Designing a nanobody against QueH

The target is the bacterial epoxyqueuosine reductase QueH: MASVVVHACCAPCAIYPHRVMSGIYRTTFFFFNPNIEPDDEYNRRLSELKRYATEDGMTLVVDRGGREQWLEAVRGLEDEPEGGKRCEQCFRFRLARTVQFAKANNADLCTTVMSISPHKNSDVINRIGLDLVNGSGVTWLEADFKKGGGFQKSLTLSKQENLYRQNYCGCLASLRRRSGRLDKQ

The starting nanobody binder, numbered sequentially along its chain: QVQLVESGGGLVQAGGSLRLSCAASGRGVIPVVMGWFRQAPGKEREFVAAIRLNDGSTYYADSVKGRFTISRDNAKNTVYLQMNSLKPEDTAVYYCAASNVDIDVPRADEYAYWGQGTQVTVSS

In silico complex, binder last:
Amino acid sequence: MASVVVHACCAPCAIYPHRVMSGIYRTTFFFFNPNIEPDDEYNRRLSELKRYATEDGMTLVVDRGGREQWLEAVRGLEDEPEGGKRCEQCFRFRLARTVQFAKANNADLCTTVMSISPHKNSDVINRIGLDLVNGSGVTWLEADFKKGGGFQKSLTLSKQENLYRQNYCGCLASLRRRSGRLDKQ
Amino acid sequence: QVQLVESGGGLVQAGGSLRLSCAASGRGVIPVVMGWFRQAPGKEREFVAAIRLNDGSTYYADSVKGRFTISRDNAKNTVYLQMNSLKPEDTAVYYCAASNVDIDVPRADEYAYWGQGTQVTVSS
């Protein structure tokens, strides 16, 4: 059974991919999300993911580092639109650390649950993943977890498990964009 | 579905040494933290030592630091507790514990899997 390291951003994003993959692969979910602000939101997302992981037998590794390095990686991109250059750099930063972890632990495969979001372009995410694993000995598992009704299944499972659902991607710029849209009404 | 089997307990004189082993087995679930707790009669279970299996980071209770060493053999899915300079107050049942999730290491209620325990008795 092949081993896969799966980057995870939150419990709602992870529940459906975990249930699909756990019968096929030996999975290790990797939480590395220095983008999430404020600290209370970070802790809430992580706490919910840990609770789900414990209850459902999901292997979960947490990397709490990288905050200063992430801030540097996205410096100067604060005014970029949601889904633009800041978000692409954010995906690259988080997935780069995930690939490093996969390599260090001799995993066969690496992927991410981020493609389950209807607001994220799976082609962009998978292109970044393929670029990052080039020459590393780890294979990128291309995935679009929203396909085949995956997003709706994640919503159903999240409601059944009473999981916290975030209302912004995670970074301060994303939070401000959400607040600005609400102020227009 | 992680099963934990401890071995290596026994009776030893104060100042002596013992080595405990904990072998993990099971399908589909991989421990990320393994550790040891102990419980003396009439006392609460207390943290002894733990190791994170992905990077080898170790954690020790203050009462055992410098005397006990936790180590891992990932090929055998086994952790070891080398206990040196044993004292009568180290007498307890020693329990192996594991988590499939990164946790607050000293907190017993965060470990999902537990062994049956092995008795360590240190005579004066």
């Amino acid at each position: 059974m092949a081993s896969v390291v799966v980057h995870a951003c939150c419990a709602p994003c992870a529940i459906y991919p975990h249930r699909v993959m756990s019968g096929i692969y030996r999975t290790t979910f990797f939480f590395f999300n220095p983008n999430i602000e404020p600290d209370d939101e970070y802790n809430r997302r992580l706490s919910e993911l840990k609770r789900y992981a414990t209850e459902d037998g999901m292997t979960l590794v947490v990397d709490r580092g990288g905050r200063e390095q992430w801030l540097e990686a996205v410096r100067g991109l604060e005014d970029e639109p949601e889904g633009g250059k800041r978000c692409e750099q954010c995906f690259r930063f988080r997935l780069a650390r995930t690939v490093q972890f996969a390599k260090a632990n001799n995993a066969d495969l690496c992927t991410t649950v981020m493609s389950i979001s209807p607001h994220k372009n799976s082609d962009v995410i998978n292109r970044i993943g393929l670029d990052l694993v080039n020459g590393s000995g780890v294979t990128w598992l291309e995935a679009d977890f929203k396909k085949g009704g995956g997003f709706q299944k994640s919503l159903t499972l999240s409601k059944q498990e009473n999981l916290y659902r975030q209302n912004y991607c995670g970074c301060l710029a994303s939070l401000r964009r959400r607040s600005g849209r609400l102020d227009k009404q | 579905q992680v099963q934990l089997v401890e071995s290596g307990g026994g009776l030893v004189q104060a100042g002596g040494s013992l080595r405990l082993s904990c072998a993990a087995s099971g399908r589909g679930v991989i421990p990320v933290v393994m550790g040891w707790f102990r419980q003396a009669p009439g006392k609460e279970r207390e943290f002894v030592a733990a190791i994170r299996l992905n990077d080898g980071s170790t954690y020790y209770a203050d009462s055992v630091k410098g005397r006990f060493t936790i180590s891992r053999d990932n090929a055998k899915n086994t952790v070891y507790l080398q206990m040196n300079s044993l004292k009568p107050e180290d007498t307890a049942v020693y329990y192996c514990a594991a988590s499939n999730v990164d946790i607050d290491v000293p907190r017993a209620d965060e470990y999902a899997y537990w062994g049956q325990g092995t008795q360590v008795t240190v005579s004066s």

All structures and binding effects here are predicted from computer models, and none is measured.

1. Q: Binder V101, in CDR3, rests against target K50, A53 and L60. How would binding shift with V101S? A: It would probably weaken sharply, so the starting design stays. No reliable pose emerges. Serine is likely too small and polar to fill this nonpolar spot between helix and strand.

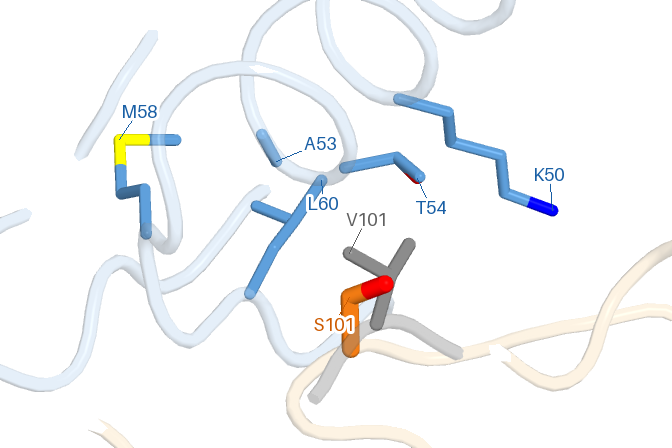
V101S laid onto the earlier pose by target K50, A53 and L60, with the old side chain gray, the new orange and the target blue. Only one of the repeated predictions is pictured each time, with dashes for its possible hydrogen bonds; a bond that most other predictions lack is treated as absent in the text.

2. Q: Binder V29, in CDR1, grazes target G57 and T59, and N54, in CDR2, contacts target F101. Should V29I+N54Y go into affinity maturation? A: Yes; it seems to boost predicted binding, and becomes the best design so far. I29 settles against target G57, while Y54 reaches both V61 and F101. Fuller nonpolar contact may explain the gain, though either change could be responsible.

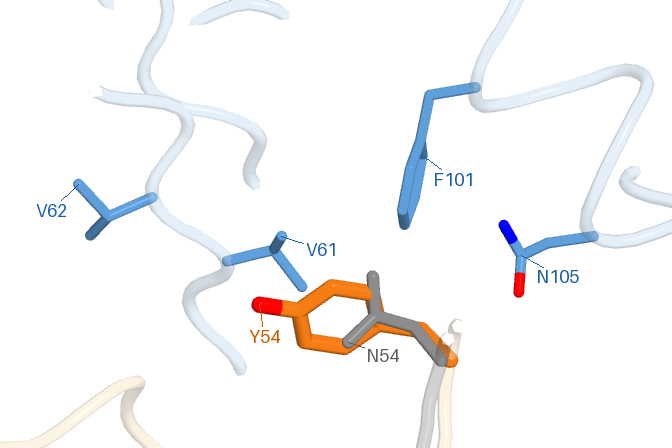
N54Y beside target V61 and F101.

3. Q: Binder V101 sits against target K50, A53 and L60, and I103 brushes K50. Would V101Q+I103W tighten or loosen the grip? A: Loosen it greatly, by prediction, with no dependable pose. A polar residue at 101 may again be the trouble, but the bulky tryptophan could also contribute.

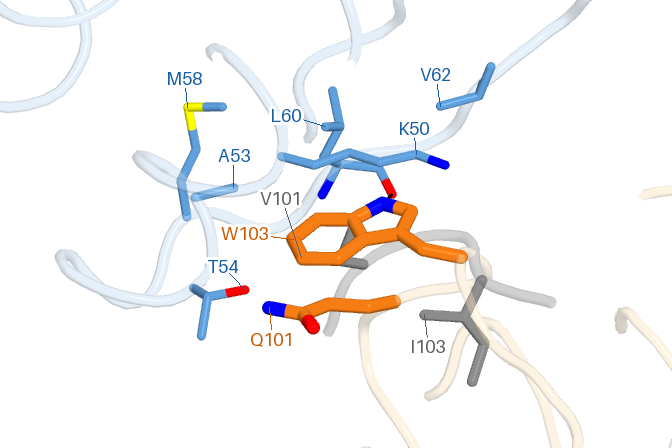
V101Q+I103W near target K50, A53 and L60.

4. Q: In CDR3, binder N100 hydrogen-bonds to the backbone of target A53 and M58. D102 bonds to target K50 and the V62 backbone, and lies against V61 and V62. Both pair backbones with target L60. Suppose N100G+D102E were introduced: what would happen? A: Predicted binding would fall steeply, and no convincing pose forms. Glycine removes a bonding side chain and glutamate lengthens another; either might unsettle the pairing.

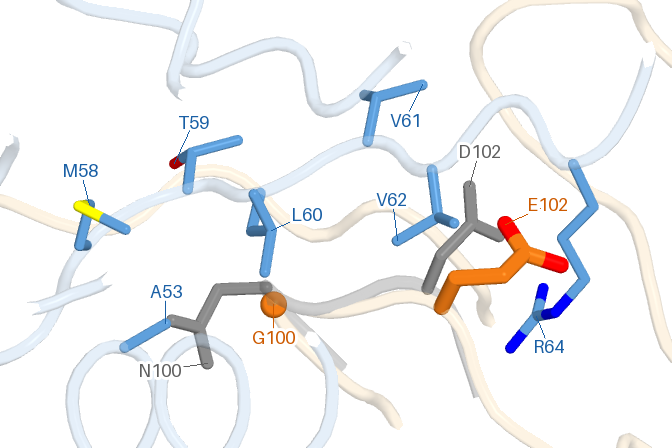
N100G+D102E near target A53, M58, L60 and V62.

5. Q: Binder I30, in CDR1, leans on target R26 and bonds through its backbone to T59. Is I30R deleterious to binding? A: No; it is predicted to be advantageous, and joins the best design so far. R30 keeps those contacts and adds hydrogen bonds to target T28 and the T27 backbone. A long, polar-tipped side chain seems to suit this strand, despite the like charge of R26.

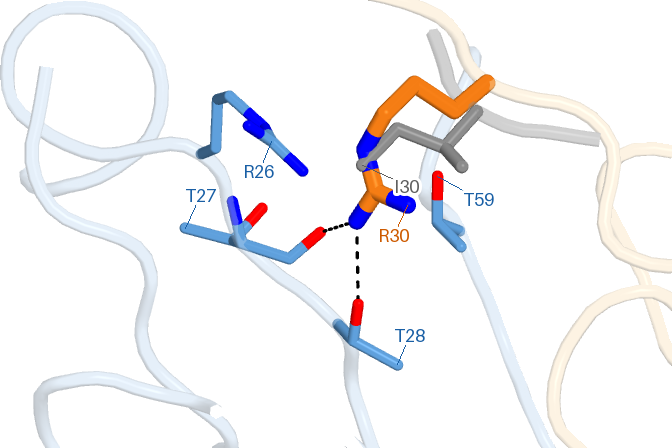
I30R beside target R26, T27, T28 and T59.

6. Q: Binder Y54 covers target V61 and F101, while D102 holds K50 and the L60 to V62 strand. Is Y54A+D102N predicted to strengthen or weaken binding? A: To weaken it greatly, leaving no trustworthy pose. A ring and a negative charge vanish together, so their effects cannot be separated here.

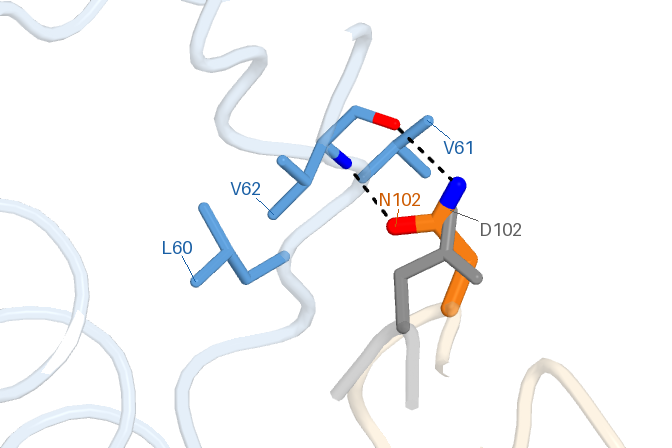
D102N by target L60, V61 and V62.

7. Q: Binder D102 bonds to target K50, L60 and V62. How would binding shift with D102L alone? A: It would likely weaken severely. L102 pairs backbones with target L60 and V62 and touches V61, but loses the K50 bond and the side-chain bond to V62. New contacts elsewhere, including a salt bridge from binder E110 to target K50, do not compensate. Aspartate's polar end appears to matter.

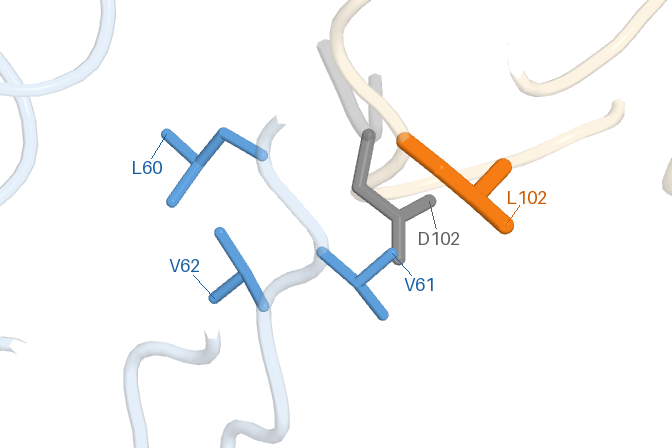
D102L by target L60, V61 and V62.

8. Q: Binder D102 grips that same strand and target K50, while A112, also in CDR3, has no steady contact. Should D102Q+A112T go into affinity maturation? A: No; it seems to undermine predicted binding badly. Q102 still bonds to target L60 and V62 but loses K50 and V61. T112 meets target T54, and binder R30 lets go of T27. Glutamine may be a poor substitute for the shorter, charged aspartate, though A112T clouds the comparison.

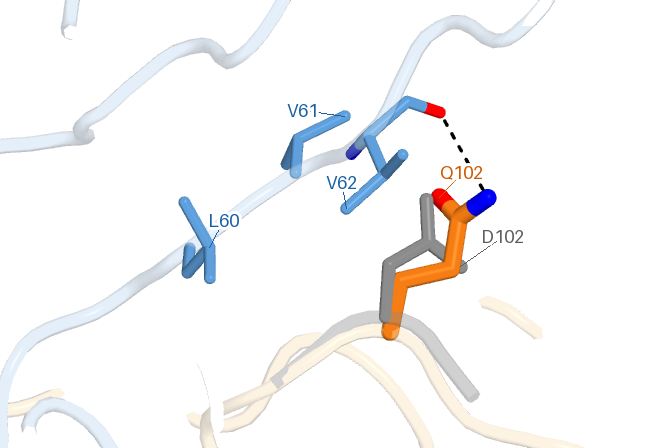
D102Q by target L60, V61 and V62.

9. Q: Binder Y54 lies against target V61 and F101. Would Y54R tighten or loosen the grip? A: The model says it loosens it greatly. R54 touches the same residues, while binder R30 loses its bond to target T27. A flexible, charged side chain probably suits this nonpolar patch less well than a ring.

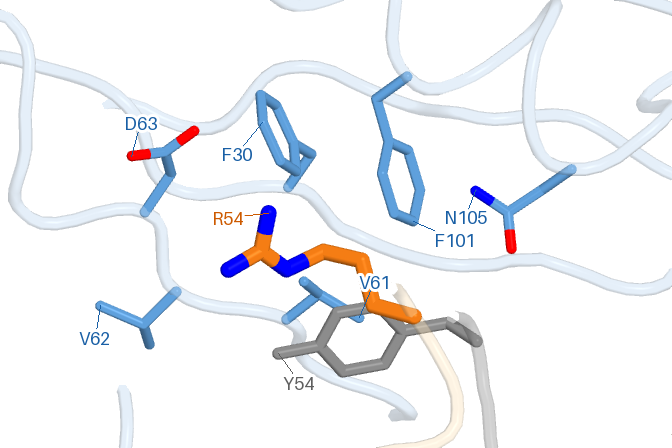
R54, from Y54R, near target V61, D63 and F101.

10. Q: Suppose Y54I were introduced at that same contact with target V61 and F101. What would happen? A: Binding would probably weaken, though less than with arginine. I54 keeps both partners, and binder R30 loses its backbone bond to target T59. Nonpolar character seems helpful but insufficient without tyrosine's broad face.

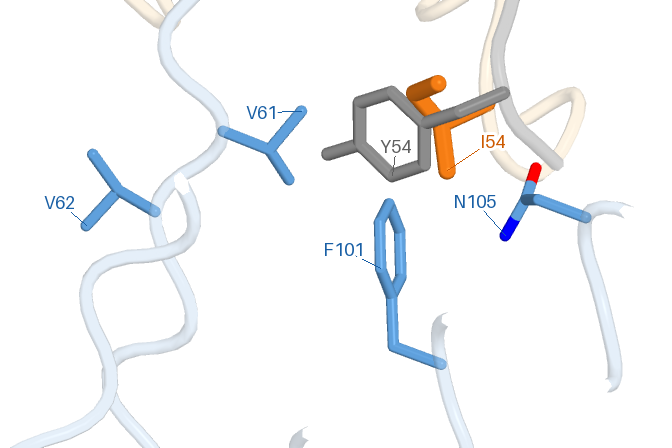
Y54I beside target V61 and F101.

11. Q: Binder N100 bonds to the backbone of target A53, M58 and L60. Is N100V deleterious to binding? A: Yes, it is predicted to be. V100 retains only the L60 pairing, and binder R30 loses its bonds to target T27 and T28. Valine's side chain cannot donate a hydrogen bond, which this position likely needs.

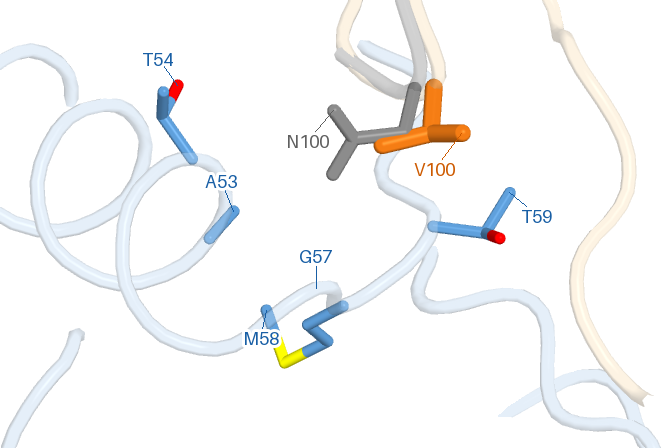
N100V near target A53, G57 and M58.

12. Q: Binder R30 lies against target R26 and bonds to T27, T28 and T59. Is R30K predicted to strengthen or weaken binding? A: Neither; predicted binding stays about the same, and R30 is kept. K30 retains only the backbone bond to target T59. Arginine's particular bonds therefore look dispensable, and the contacts do not explain why lysine does as well.

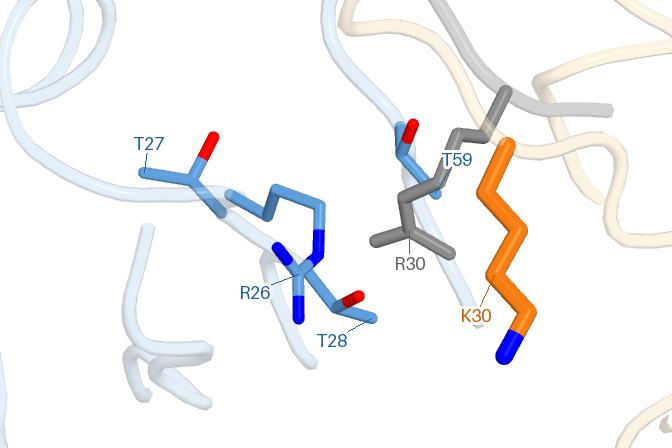
R30K beside target R26, T28 and T59.

13. Q: Binder N100 bonds to target A53, M58 and L60, while P106, in CDR3, makes no lasting contact. How would binding shift with N100H+P106Y? A: It would probably strengthen, and this becomes the best design so far. H100 trades the target M58 bond for contact with T54, G57, M58 and T59, keeping the A53 and L60 bonds. Binder R30 loses its T59 bond. Histidine plausibly both bonds and fills space, although Y106, still without steady contact, could help indirectly.

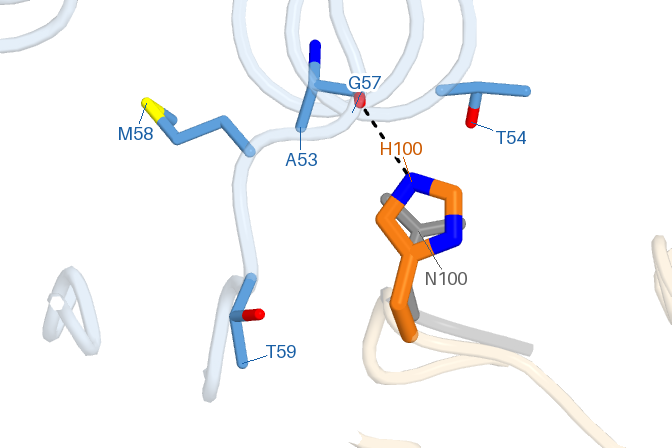
N100H among target A53, T54, G57, M58 and T59.

14. Q: Binder D102 still holds target K50 and L60 to V62. Should D102N, by itself, go into affinity maturation? A: No; predicted binding drops heavily, with no reliable pose. Asparagine has nearly the same shape, so aspartate's charge or its pattern of hydrogen bonding seems crucial.

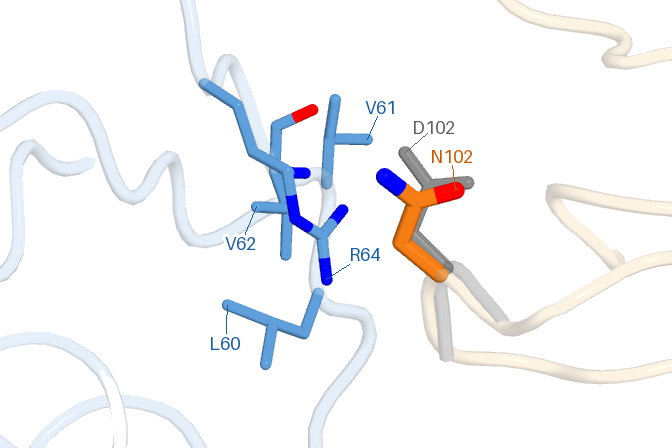
D102N laid onto the earlier pose by target L60, V61, V62 and R64.

15. Q: Binder R30 now sits near target R26 and bonds to T28, while Y54 spans V61 and F101. Would R30I+Y54N, restoring both starting residues, tighten or loosen the grip? A: It is expected to loosen it greatly. I30 touches target R26 without the T28 bond, and N54 contacts only F101. This fits the earlier gains, without showing each position's share.

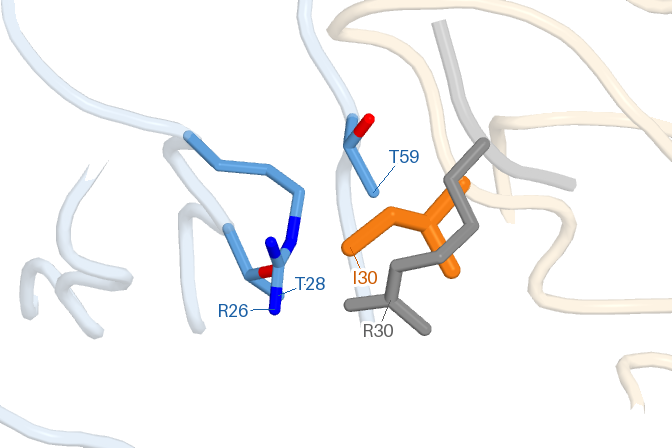
R30I beside target R26, T28 and T59.

16. Q: Binder Y54 rests on target V61 and F101, and I103 skims K50. Suppose Y54F+I103L were introduced: what would happen? A: Binding would likely weaken. Both new residues keep the old contacts, but binder D102 loses its backbone bond to target K50. The missing hydroxyl or a subtly shifted CDR3 could be responsible.

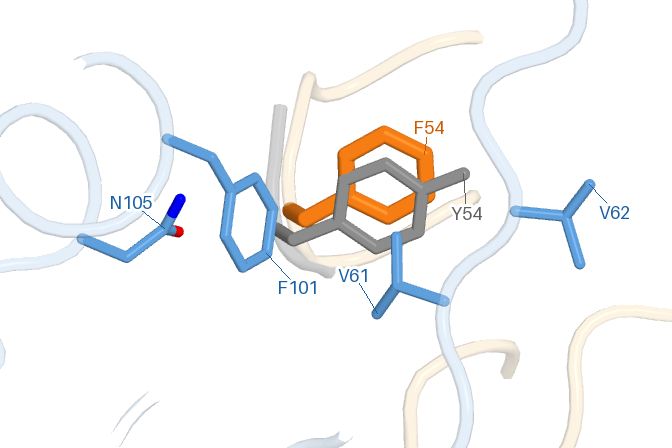
Y54F beside target V61 and F101.

17. Q: Is Y54T, at the binder's contact with target V61 and F101, deleterious to binding? A: Yes, severely so by prediction, and Y54 stays. The threonine touches only target F101, and is probably too short to span the patch.

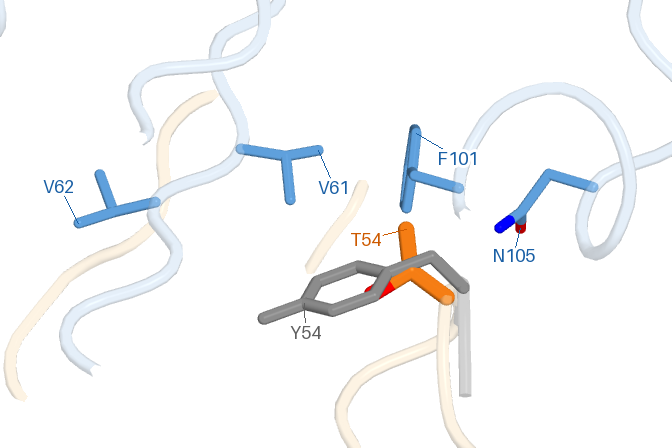
Y54T near target V61 and F101.

The best design overall carries V29I+I30R+N54Y+N100H+P106Y and is predicted to bind far better than the start, with a confidently modelled interface: QVQLVESGGGLVQAGGSLRLSCAASGRGIRPVVMGWFRQAPGKEREFVAAIRLYDGSTYYADSVKGRFTISRDNAKNTVYLQMNSLKPEDTAVYYCAASHVDIDVYRADEYAYWGQGTQVTVSS

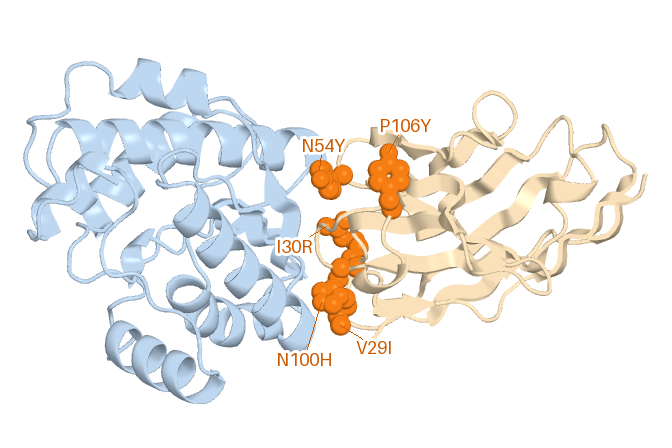
The final complex, with the target pale blue, the binder pale orange and the changed side chains as orange spheres.

The predictions favor a binder whose CDR3 residues 100 to 102 lie along the target's L60 to V62 strand, beside the helix bearing K50 and A53. Binder position 100 does best with a hydrogen-bond donor, such as asparagine or histidine. Position 101 favors nonpolar valine, and 102 favors aspartate, since every design replacing either fares far worse. At binder 54, tyrosine best covers target V61 and F101, with binder V32 also touching V61. At binder 30, the long, basic arginine and lysine do about equally well. The models argue against polar residues at 101, even close mimics of aspartate at 102, valine at 100, and small or charged side chains at 54.